# Editing a minibinder against an Acetobacteraceae FAS1 domain-containing protein

The target is a FAS1 domain-containing protein from Acetobacteraceae.

Target sequence: MTRRFALGAGGLLLLAGCQAARGPLPENGSIDLLTLLRDKPEHSRFVNALTASGLASRIGRQNGAATLFVPTNDALNGLPADLRALLDSPPSSPNDAQRARLATLVNANAAFGLLRLGDIQARQGRVVTWDRGRLQVNQTGPRTATIVRDGVPPVPGRPVIAITRGDILASDGVFHVTSAPILPASPGA

Starting binder: MSFEESQKQDFRDMANSLIKRHEKKGDKKSKKIVKKLRKMLKNVEKASPDQVEEYQHKAMEMGGV

In silico complex, binder last:
Amino acid sequence: MTRRFALGAGGLLLLAGCQAARGPLPENGSIDLLTLLRDKPEHSRFVNALTASGLASRIGRQNGAATLFVPTNDALNGLPADLRALLDSPPSSPNDAQRARLATLVNANAAFGLLRLGDIQARQGRVVTWDRGRLQVNQTGPRTATIVRDGVPPVPGRPVIAITRGDILASDGVFHVTSAPILPASPGA
Amino acid sequence: MSFEESQKQDFRDMANSLIKRHEKKGDKKSKKIVKKLRKMLKNVEKASPDQVEEYQHKAMEMGGV
């Protein structure tokens, strides 16, 4: 008589390929991007930008995979004070100008497809963002990289944009934690 | 996989997901969107990298509806 007691944590291991050692890669891919980010208070400003801009609706399995470059709240401290205030406390119904400012930030920090660091390396570090920006991403370690945006060269004395913790896999994409926001070229540039 | 082929595959995945979504809706607007997406899928095989990027942006706009 066969007993099937696949309950609790042991049951999850059995479902994940029964300790066969050859099961598919589990995990981190079982929860969606927005849920993962909402559970991390250090990303609340970027989550606010995603939701208040209306662009969170572009994320989900039904729209294909997305890649997000997600600055920490501290990484956003260099933004203009009025934009920081908007990020900290967006209105429940932002007006068109507020949505556009938030969308500018989001569109510069998101890309099409599931782009882990290894996938980016395999395409010679090239990434195209939702705002049509072109990034060069140079891997520096297993989960770290530097980022330069075409037309926005590094300036001596300014912090380089870095992925400090990459390859955070979700069910609908991947996100990489960044040390600074990726921004489009200055207006007049 | 090369950058060009990887980019095309990113677009194919996006377009197929959008087609499934809009086919389920089935209204007149959604049928037009599916028709456009299928045409882009046919054309992507010969598309330049700039054309694939344009297809990705057009499809993204269709996902916002």
């Amino acid at each position: 008589m066969t007993r099937r007691f696949a309950l609790g944590a042991g049951g999850l291991l059995l479902l994940a390929g029964c300790q066969a050692a050859r099961g598919p890669l589990p995990e981190n891919g079982s929860i969606d991007l927005l849920t993962l980010l909402r559970d991390k208070p250090e990303h609340s400003r970027f989550v606010n930008a995603l939701t208040a801009s209306g662009l969170a609706s572009r994320i989900g399995r039904q729209n294909g995979a997305a890649t997000l470059f997600v600055p920490t709240n501290d990484a956003l401290n260099g933004l203009p004070a009025d934009l920081r205030a908007l990020l900290d406390s967006p209105p429940s119904s932002p007006n068109d100008a507020q949505r556009a400012r938030l969308a500018t930030l989001v569109n510069a920090n998101a890309a099409f497809g599931l782009l882990r660091l290894g996938d980016i390396q395999a395409r010679q570090g090239r990434v195209v963002t939702w705002d049509r920006g072109r990034l060069q991403v140079n891997q520096t370690g297993p989960r770290t990289a530097t980022i330069v945006r075409d037309g926005v060269p590094p300036v001596p004395g300014r912090p380089v944009i870095a992925i400090t913790r990459g390859d955070i896999l979700a069910s609908d994409g991947v996100f990489h934690v960044t040390s600074a926001p990726i921004l489009p070229a200055s207006p007049g540039a | 996989m090369s950058f060009e082929e990887s980019q095309k595959q990113d677009f194919r995945d996006m377009a197929n997901s959008l087609i499934k979504r809009h086919e389920k809706k089935g209204d007149k607007k959604s049928k037009k969107i599916v028709k456009k997406l299928r045409k882009m899928l046919k054309n992507v095989e010969k598309a330049s990298p700039d054309q694939v990027e344009e297809y990705q942006h057009k499809a993204m706009e269709m996902g916002g509806v």

All structures and binding effects described here are computed predictions, not measurements.

## Round 1: Met14→Gln + Glu45→Asp

Met14, in the binder's first helix, rests against the target's Phe112, while Glu45, in the second helix, has no lasting contact with the target. The predicted call on Met14→Gln + Glu45→Asp is stronger binding, so this design becomes the current lead.

Gln14 only grazes the target's Asn63, Gly64 and Phe112, and Asp45 stays clear of the interface. An amide may suit this partly polar spot, but the contacts don't explain the gain, and neither edit can be credited alone.

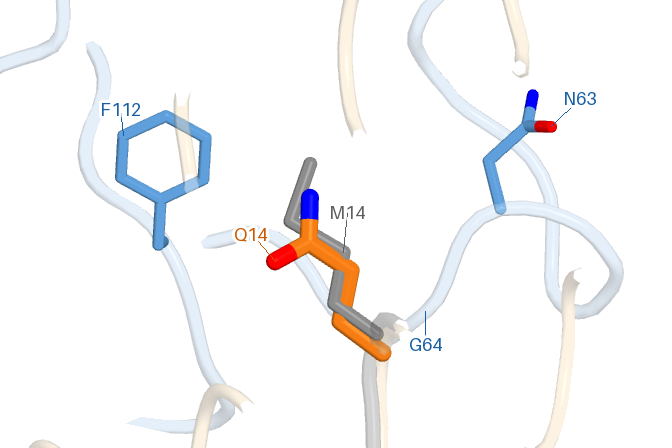
Met14→Gln beside the target's Asn63, Gly64 and Phe112, with the old side chain gray, the new one orange and target residues blue. Dashes in these pictures mark polar contacts in a single prediction; the text goes by what most predictions agree on, which may be fewer bonds.

## Round 2: His57→Leu

His57, in the binder's third helix, lies against the target's Phe112 and Arg132 and hydrogen-bonds to the backbone of its Trp130. Modelling places His57→Leu below the current lead.

Leu57 touches all three target residues, but the hydrogen bond goes and the binder shifts, breaking the salt bridge from its Asp10 to the target's Arg123. Leucine's branched side chain is probably a poorer match than a flat ring for these aromatic and guanidinium groups.

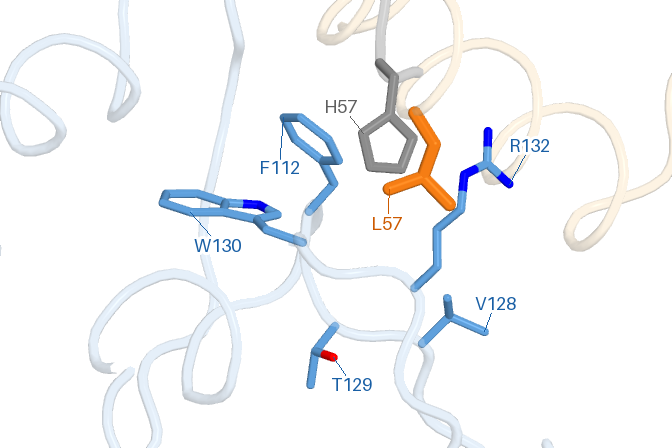
His57→Leu with the target's Phe112, Val128, Thr129, Trp130 and Arg132.

## Round 3: Glu54→His

Glu54, on the third helix, forms a salt bridge with the target's Arg132. In the prediction, Glu54→His appears to impair binding severely.

His54 hardly reaches the arginine, and no other contact change stands out. Histidine is shorter and mostly neutral, so the lost charge pair is the likely cause.

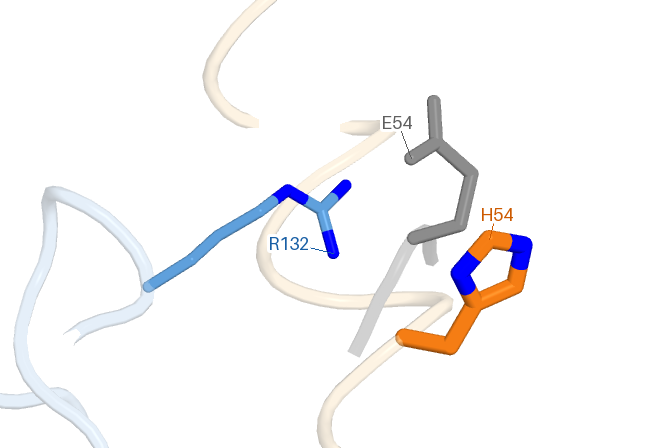
Glu54→His next to the target's Arg132.

## Round 4: Phe3→Ser

Phe3, near the start of the first helix, sits against the target's Arg123, Arg126 and Val128. With Phe3→Ser, the binder is expected to bind far more weakly than the current lead.

Ser3 touches the target's Asp119 instead. The binder repositions, and its Glu53 loses a salt bridge to the target's Arg134. A phenyl ring can lie along arginine side chains and cover a valine, which serine is too small to do, so the ring probably anchors this end of the helix.

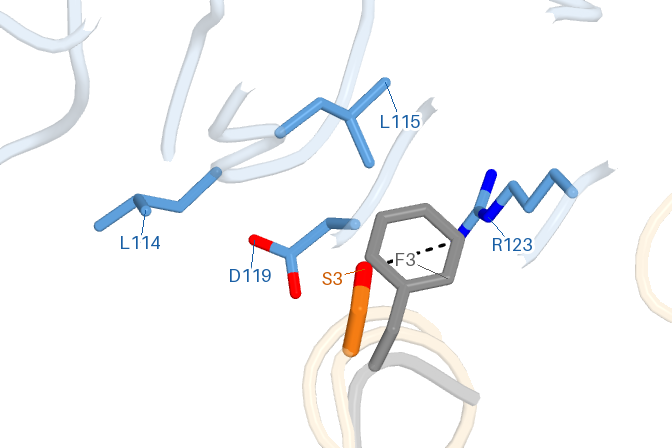
Phe3→Ser with the target's Leu114, Leu115, Asp119 and Arg123, the old binder superposed on the new pose.

## Round 5: Phe3→Met + Arg21→Lys

Phe3 is edited again, together with Arg21, which lies farther along the first helix, leaning on the target's Gln62 and hydrogen-bonding to its Asn63. Relative to the current lead, Phe3→Met + Arg21→Lys greatly weakens the predicted association.

Met3 meets the target's Leu115, Asp119 and Arg123, while Lys21 finds no stable partner. The pose moves, and the binder's Asp10 and Glu53 lose their salt bridges to Arg123 and Arg134. Both edits keep the general character of the residue but give up a planar group, so shape may matter at either site.

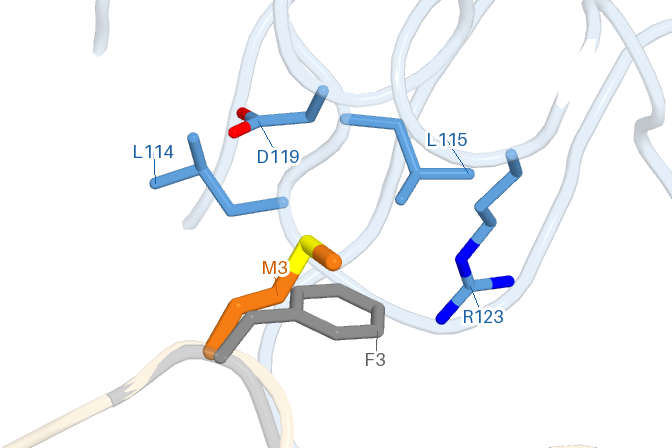
Phe3→Met with the target's Leu114, Leu115, Asp119 and Arg123, the old binder superposed on the new pose.

## Round 6: Phe3→Trp + Leu18→Pro

This pair changes Phe3, on its arginine-rich patch, and Leu18, which rests on the target's Asn63 from the first helix. For Phe3→Trp + Leu18→Pro, the prediction is much reduced binding.

Trp3 keeps only the target's Arg123, Pro18 makes no lasting contact, and in the shifted pose the binder's Arg21 loses its hydrogen bond to Asn63. Proline lacks the backbone NH that a helix relies on and could account for much of the damage, so this says little about tryptophan alone.

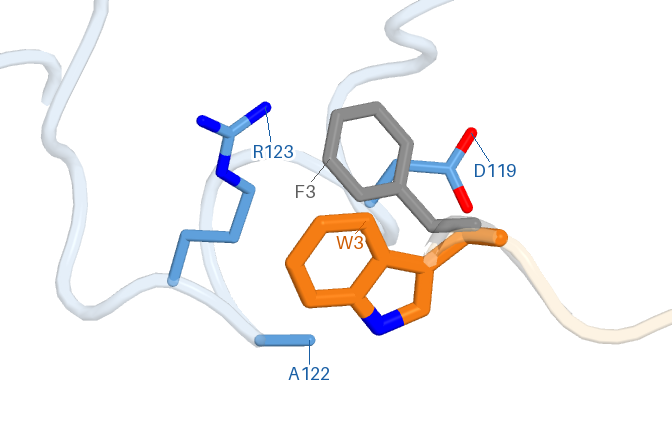
Phe3→Trp with the target's Asp119, Ala122 and Arg123, the old binder superposed on the new pose.

## Round 7: Ser17→Ala

In the current lead, Ser17 of the first helix just brushes the target's Arg61, Gln62 and Gly64. Ser17→Ala is computed to come out above that design, and takes over as the current lead.

Ala17 lightly touches the same residues and the target's Asn63, so the contacts offer little explanation. Plausibly, alanine stabilizes the helix while staying small enough for this close approach, and spares a hydroxyl that has no firm partner.

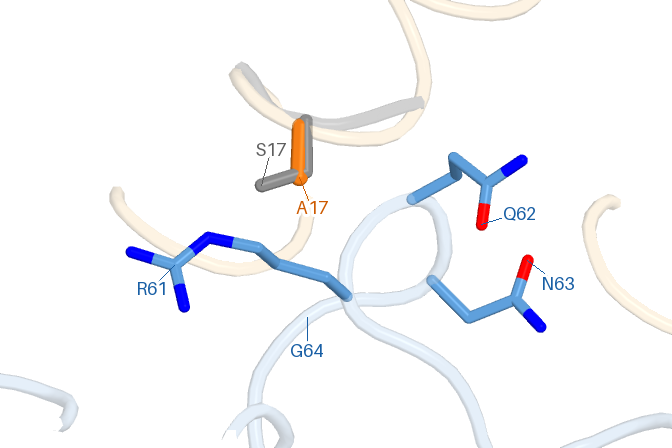
Ser17→Ala facing the target's Arg61, Gln62, Asn63 and Gly64.

## Round 8: Ser6→Thr

Ser6, one turn from the binder's Phe3, makes only glancing contact with the target's Arg123. Ser6→Thr appears to harm modelled binding badly.

Thr6 presses against the target's Arg123 and Arg126, and the binder shifts, its Met1 gaining backbone hydrogen bonds to the target's Gln124 and Arg126. In exchange, the binder's Glu53 leaves Val128 and Arg134, and its Arg21 comes off Gln62. The extra methyl may lever the binder out of its seat, buying local contacts at the expense of distant ones.

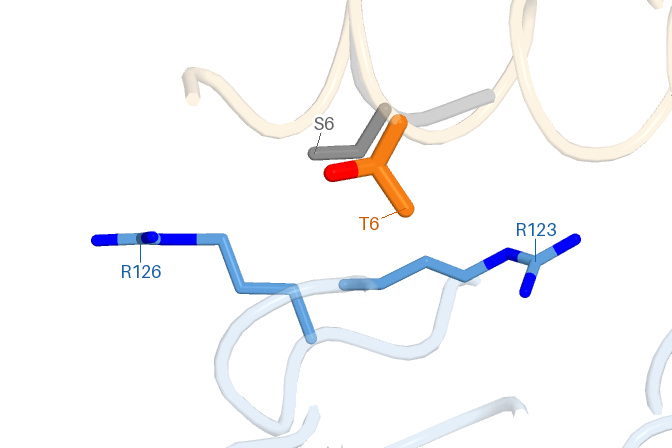
Ser6→Thr with the target's Arg123 and Arg126, the old binder superposed on the new pose.

## Round 9: Ser6→Asp + Gln56→Ile

Ser6 skims the target's Arg123, and Gln56, on the third helix, lies against the target's Phe112. The binder carrying Ser6→Asp + Gln56→Ile is predicted to bind far more weakly than the current lead.

No reliable pose emerges, so there are no new contacts to interpret. Aspartate near an arginine and isoleucine near a phenylalanine both look reasonable chemically. Position 6 may simply be short of room, but either edit could be responsible.

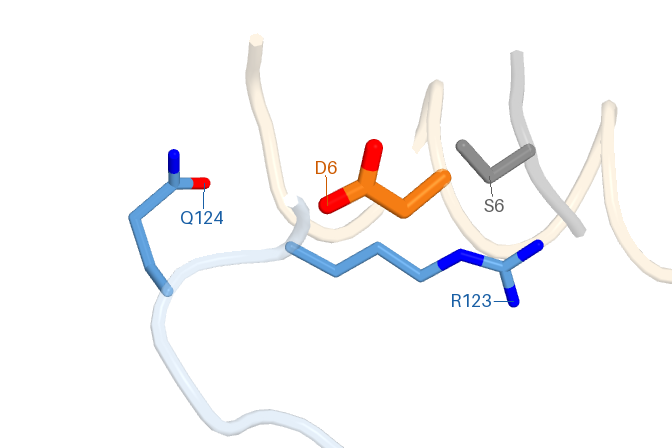
Ser6→Asp with the target's Arg123 and Gln124.

## Round 10: Leu18→Asn + Asp50→Asn

Leu18 rests on the target's Asn63. Asp50, in the third helix, pairs with the target's Arg134 in the starting design but scarcely touches it in the current lead. By comparison with that lead, Leu18→Asn + Asp50→Asn sharply weakens the computed association.

Asn18 makes a backbone-to-backbone hydrogen bond with the target's Gln62 in place of the leucine's packing. Asn50 still only grazes Arg134, and the binder's Glu53 slips off the target's Val128. The cost could come from lost nonpolar surface, from removing a negative charge near an arginine, or from asparagine's poor fit in helices.

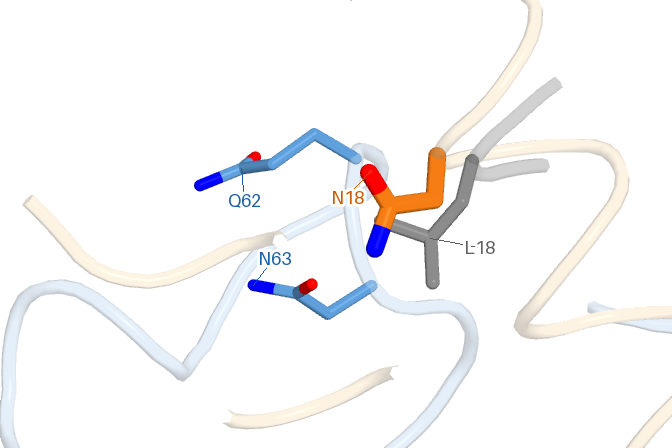
Leu18→Asn beside the target's Gln62 and Asn63.

## Round 11: His57→Phe + Gly63→Met

His57 contacts the target's Phe112, Arg132 and Trp130 backbone, while the binder's Gly63, near the end of the third helix, only skims the target's Ser57 and Asn63. The computed verdict on His57→Phe + Gly63→Met is enhanced binding, and both edits go into the current lead.

Phe57 nestles among the target's Phe112, Val128, Trp130 and Arg132, and Met63 lies against its Arg58 and Asn63. The binder's Ser6 also gains a hydrogen bond to Arg123. Both new side chains add nonpolar contact, and their shares can't be separated. Phenylalanine cannot make histidine's hydrogen bond, which suggests that leucine's trouble in round 2 is more the missing ring.

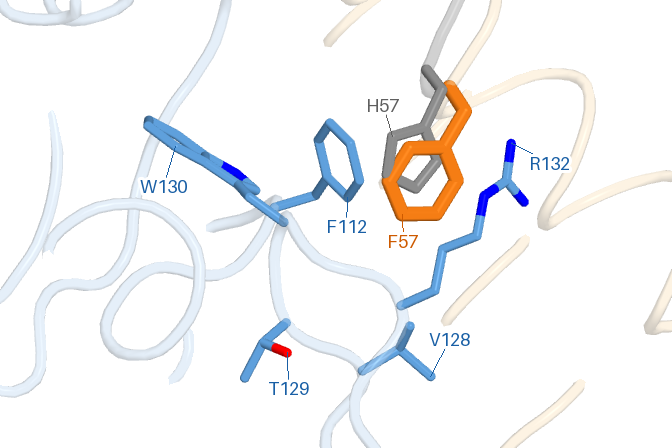
His57→Phe with the target's Phe112, Val128, Thr129, Trp130 and Arg132.

## Round 12: Ala17→Val + Phe57→Leu

Ala17 lightly touches the target from Arg61 to Gly64, and Phe57 sits among the target's Phe112, Val128, Trp130 and Arg132. The prediction puts Ala17→Val + Phe57→Leu far below the current lead.

Val17 presses on the target's Gln62, Asn63 and Gly64, but Leu57 holds only Arg132, and the binder's Ser6 loses its hydrogen bond. A second setback with leucine supports a preference for a ring at 57, though valine, branched and less comfortable in a helix, may contribute.

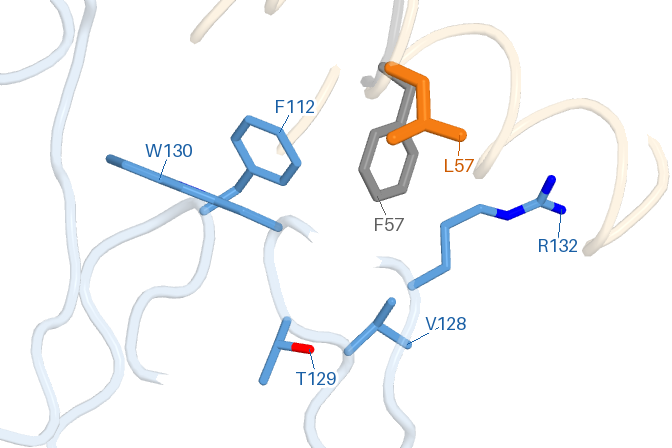
Phe57→Leu with the target's Phe112, Val128, Thr129, Trp130 and Arg132.

## Round 13: Ala17→Tyr

Ala17, with its light touch on the target's Arg61 to Gly64, is now edited alone. Ala17→Tyr appears to impair binding in the model.

Tyr17 settles on the target's Gln62, while the binder's Gln14 loses the packing it has with Phe112 in the current lead and its Ser6 no longer hydrogen-bonds to Arg123. The bulky ring probably disturbs the fit of the first helix by more than its own contact repays.

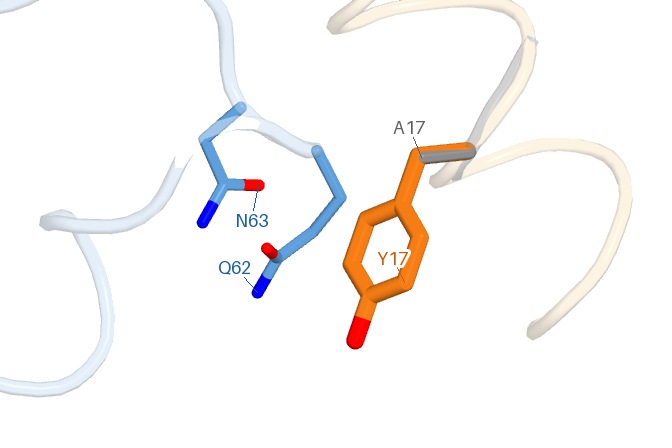
Ala17→Tyr beside the target's Gln62 and Asn63, the old binder superposed on the new pose.

## Round 14: Ala17→Gly + Arg21→Glu

Ala17 faces the target's Arg61 to Gly64, and one turn on, Arg21 engages the target's Gln62 and Asn63. With Ala17→Gly + Arg21→Glu, binding is expected to be weaker than for the current lead.

Gly17 merely brushes Gln62, and Glu21 has no lasting partner. The binder shifts, costing Phe3 its contact with the target's Arg126, and Ser6 and Asp10 their bonds to Arg123. Glycine may loosen the helix, and glutamate lacks arginine's reach and hydrogen-bond donors, so either could explain the decline.

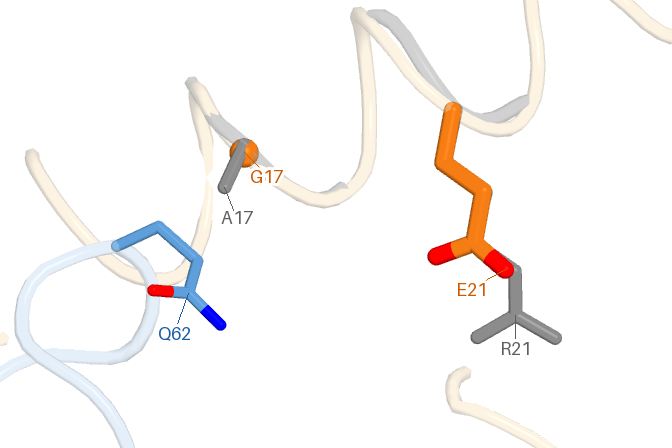
Ala17→Gly + Arg21→Glu near the target's Gln62, the old binder superposed on the new pose.

## Round 15: Gln14→Glu + Ala17→Glu

Gln14 lies against the target's Phe112, and Ala17 sits close to its Arg61 to Gly64. Against the current lead, Gln14→Glu + Ala17→Glu weakens the predicted association drastically.

The binder can't be placed with any confidence, so an explanation is tentative. Although the target is rich in arginine, these two carboxylates would face a largely uncharged surface, where shedding water is costly, and they may also repel each other.

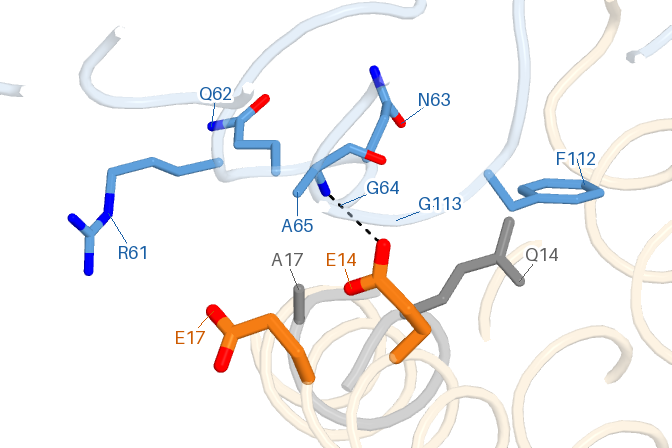
Gln14→Glu + Ala17→Glu with the target's Arg61 to Ala65, Phe112 and Gly113.

## Round 16: Gln14→Leu

Gln14, the first helix's contact with the target's Phe112, is edited by itself. The predicted call on Gln14→Leu is essentially unchanged binding, and the current lead keeps its glutamine.

Leu14 rests on Phe112 too. The position seems to accept a neutral side chain of about this size, polar or not, which leaves the gain in round 1 unexplained.

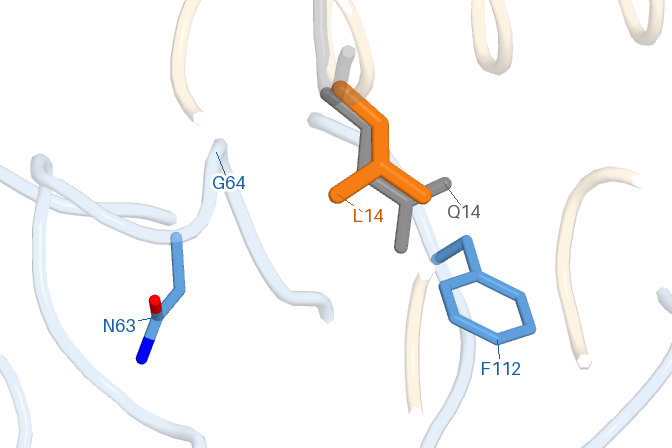
Gln14→Leu beside the target's Asn63, Gly64 and Phe112.

## What the target wants from a binder

The best design is the one from round 11, carrying Met14→Gln + Ser17→Ala + Glu45→Asp + His57→Phe + Gly63→Met. It is predicted to bind far better than the starting design, with a confidently modelled interface.

Final binder: MSFEESQKQDFRDQANALIKRHEKKGDKKSKKIVKKLRKMLKNVDKASPDQVEEYQFKAMEMMGV

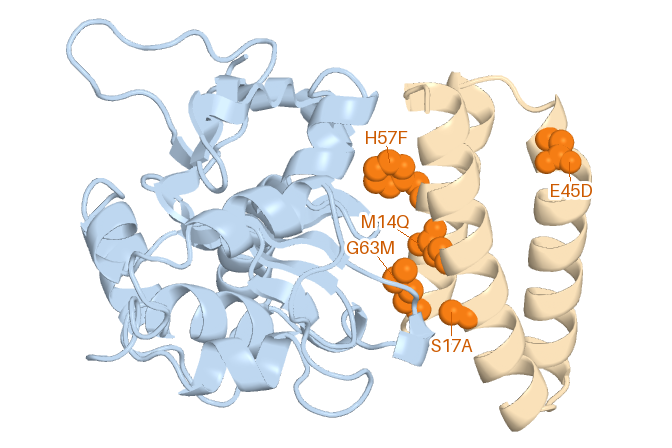
The whole final complex, with the target pale blue, the binder pale orange and side chains that differ from the start as orange spheres.

The predictions favor a binder whose first and third helices bring both rings and acids to the target's arginines. Phenylalanine suits position 3, against the target's Arg123 and Arg126, and position 57, among its Phe112, Val128, Trp130 and Arg132. The binder's Glu54 pairs with Arg132. Its Asp10 pairs with Arg123 and its Glu53 with Arg132 and Arg134, though neither is tested by an edit.

Around these, the favored binder keeps a small serine at 6, alanine at 17 and a neutral glutamine or leucine at 14. Its Leu18 and Arg21 hold the target's Gln62 and Asn63 region, Gln56 and Met60 cover Phe112, and Met63 reaches Arg58 and Asn63. Support for 18, 21, 56 and 63 comes only from paired edits, and for Met60 only from the modelled structure.

The predictions argue against giving up the rings at 3 and 57 or the charge at 54, enlarging 6 or 17, placing acids at 14 and 17 together, and, probably, putting proline in the first helix. They also disfavor new local contacts that come at the price of the salt bridges seating the rest of the binder.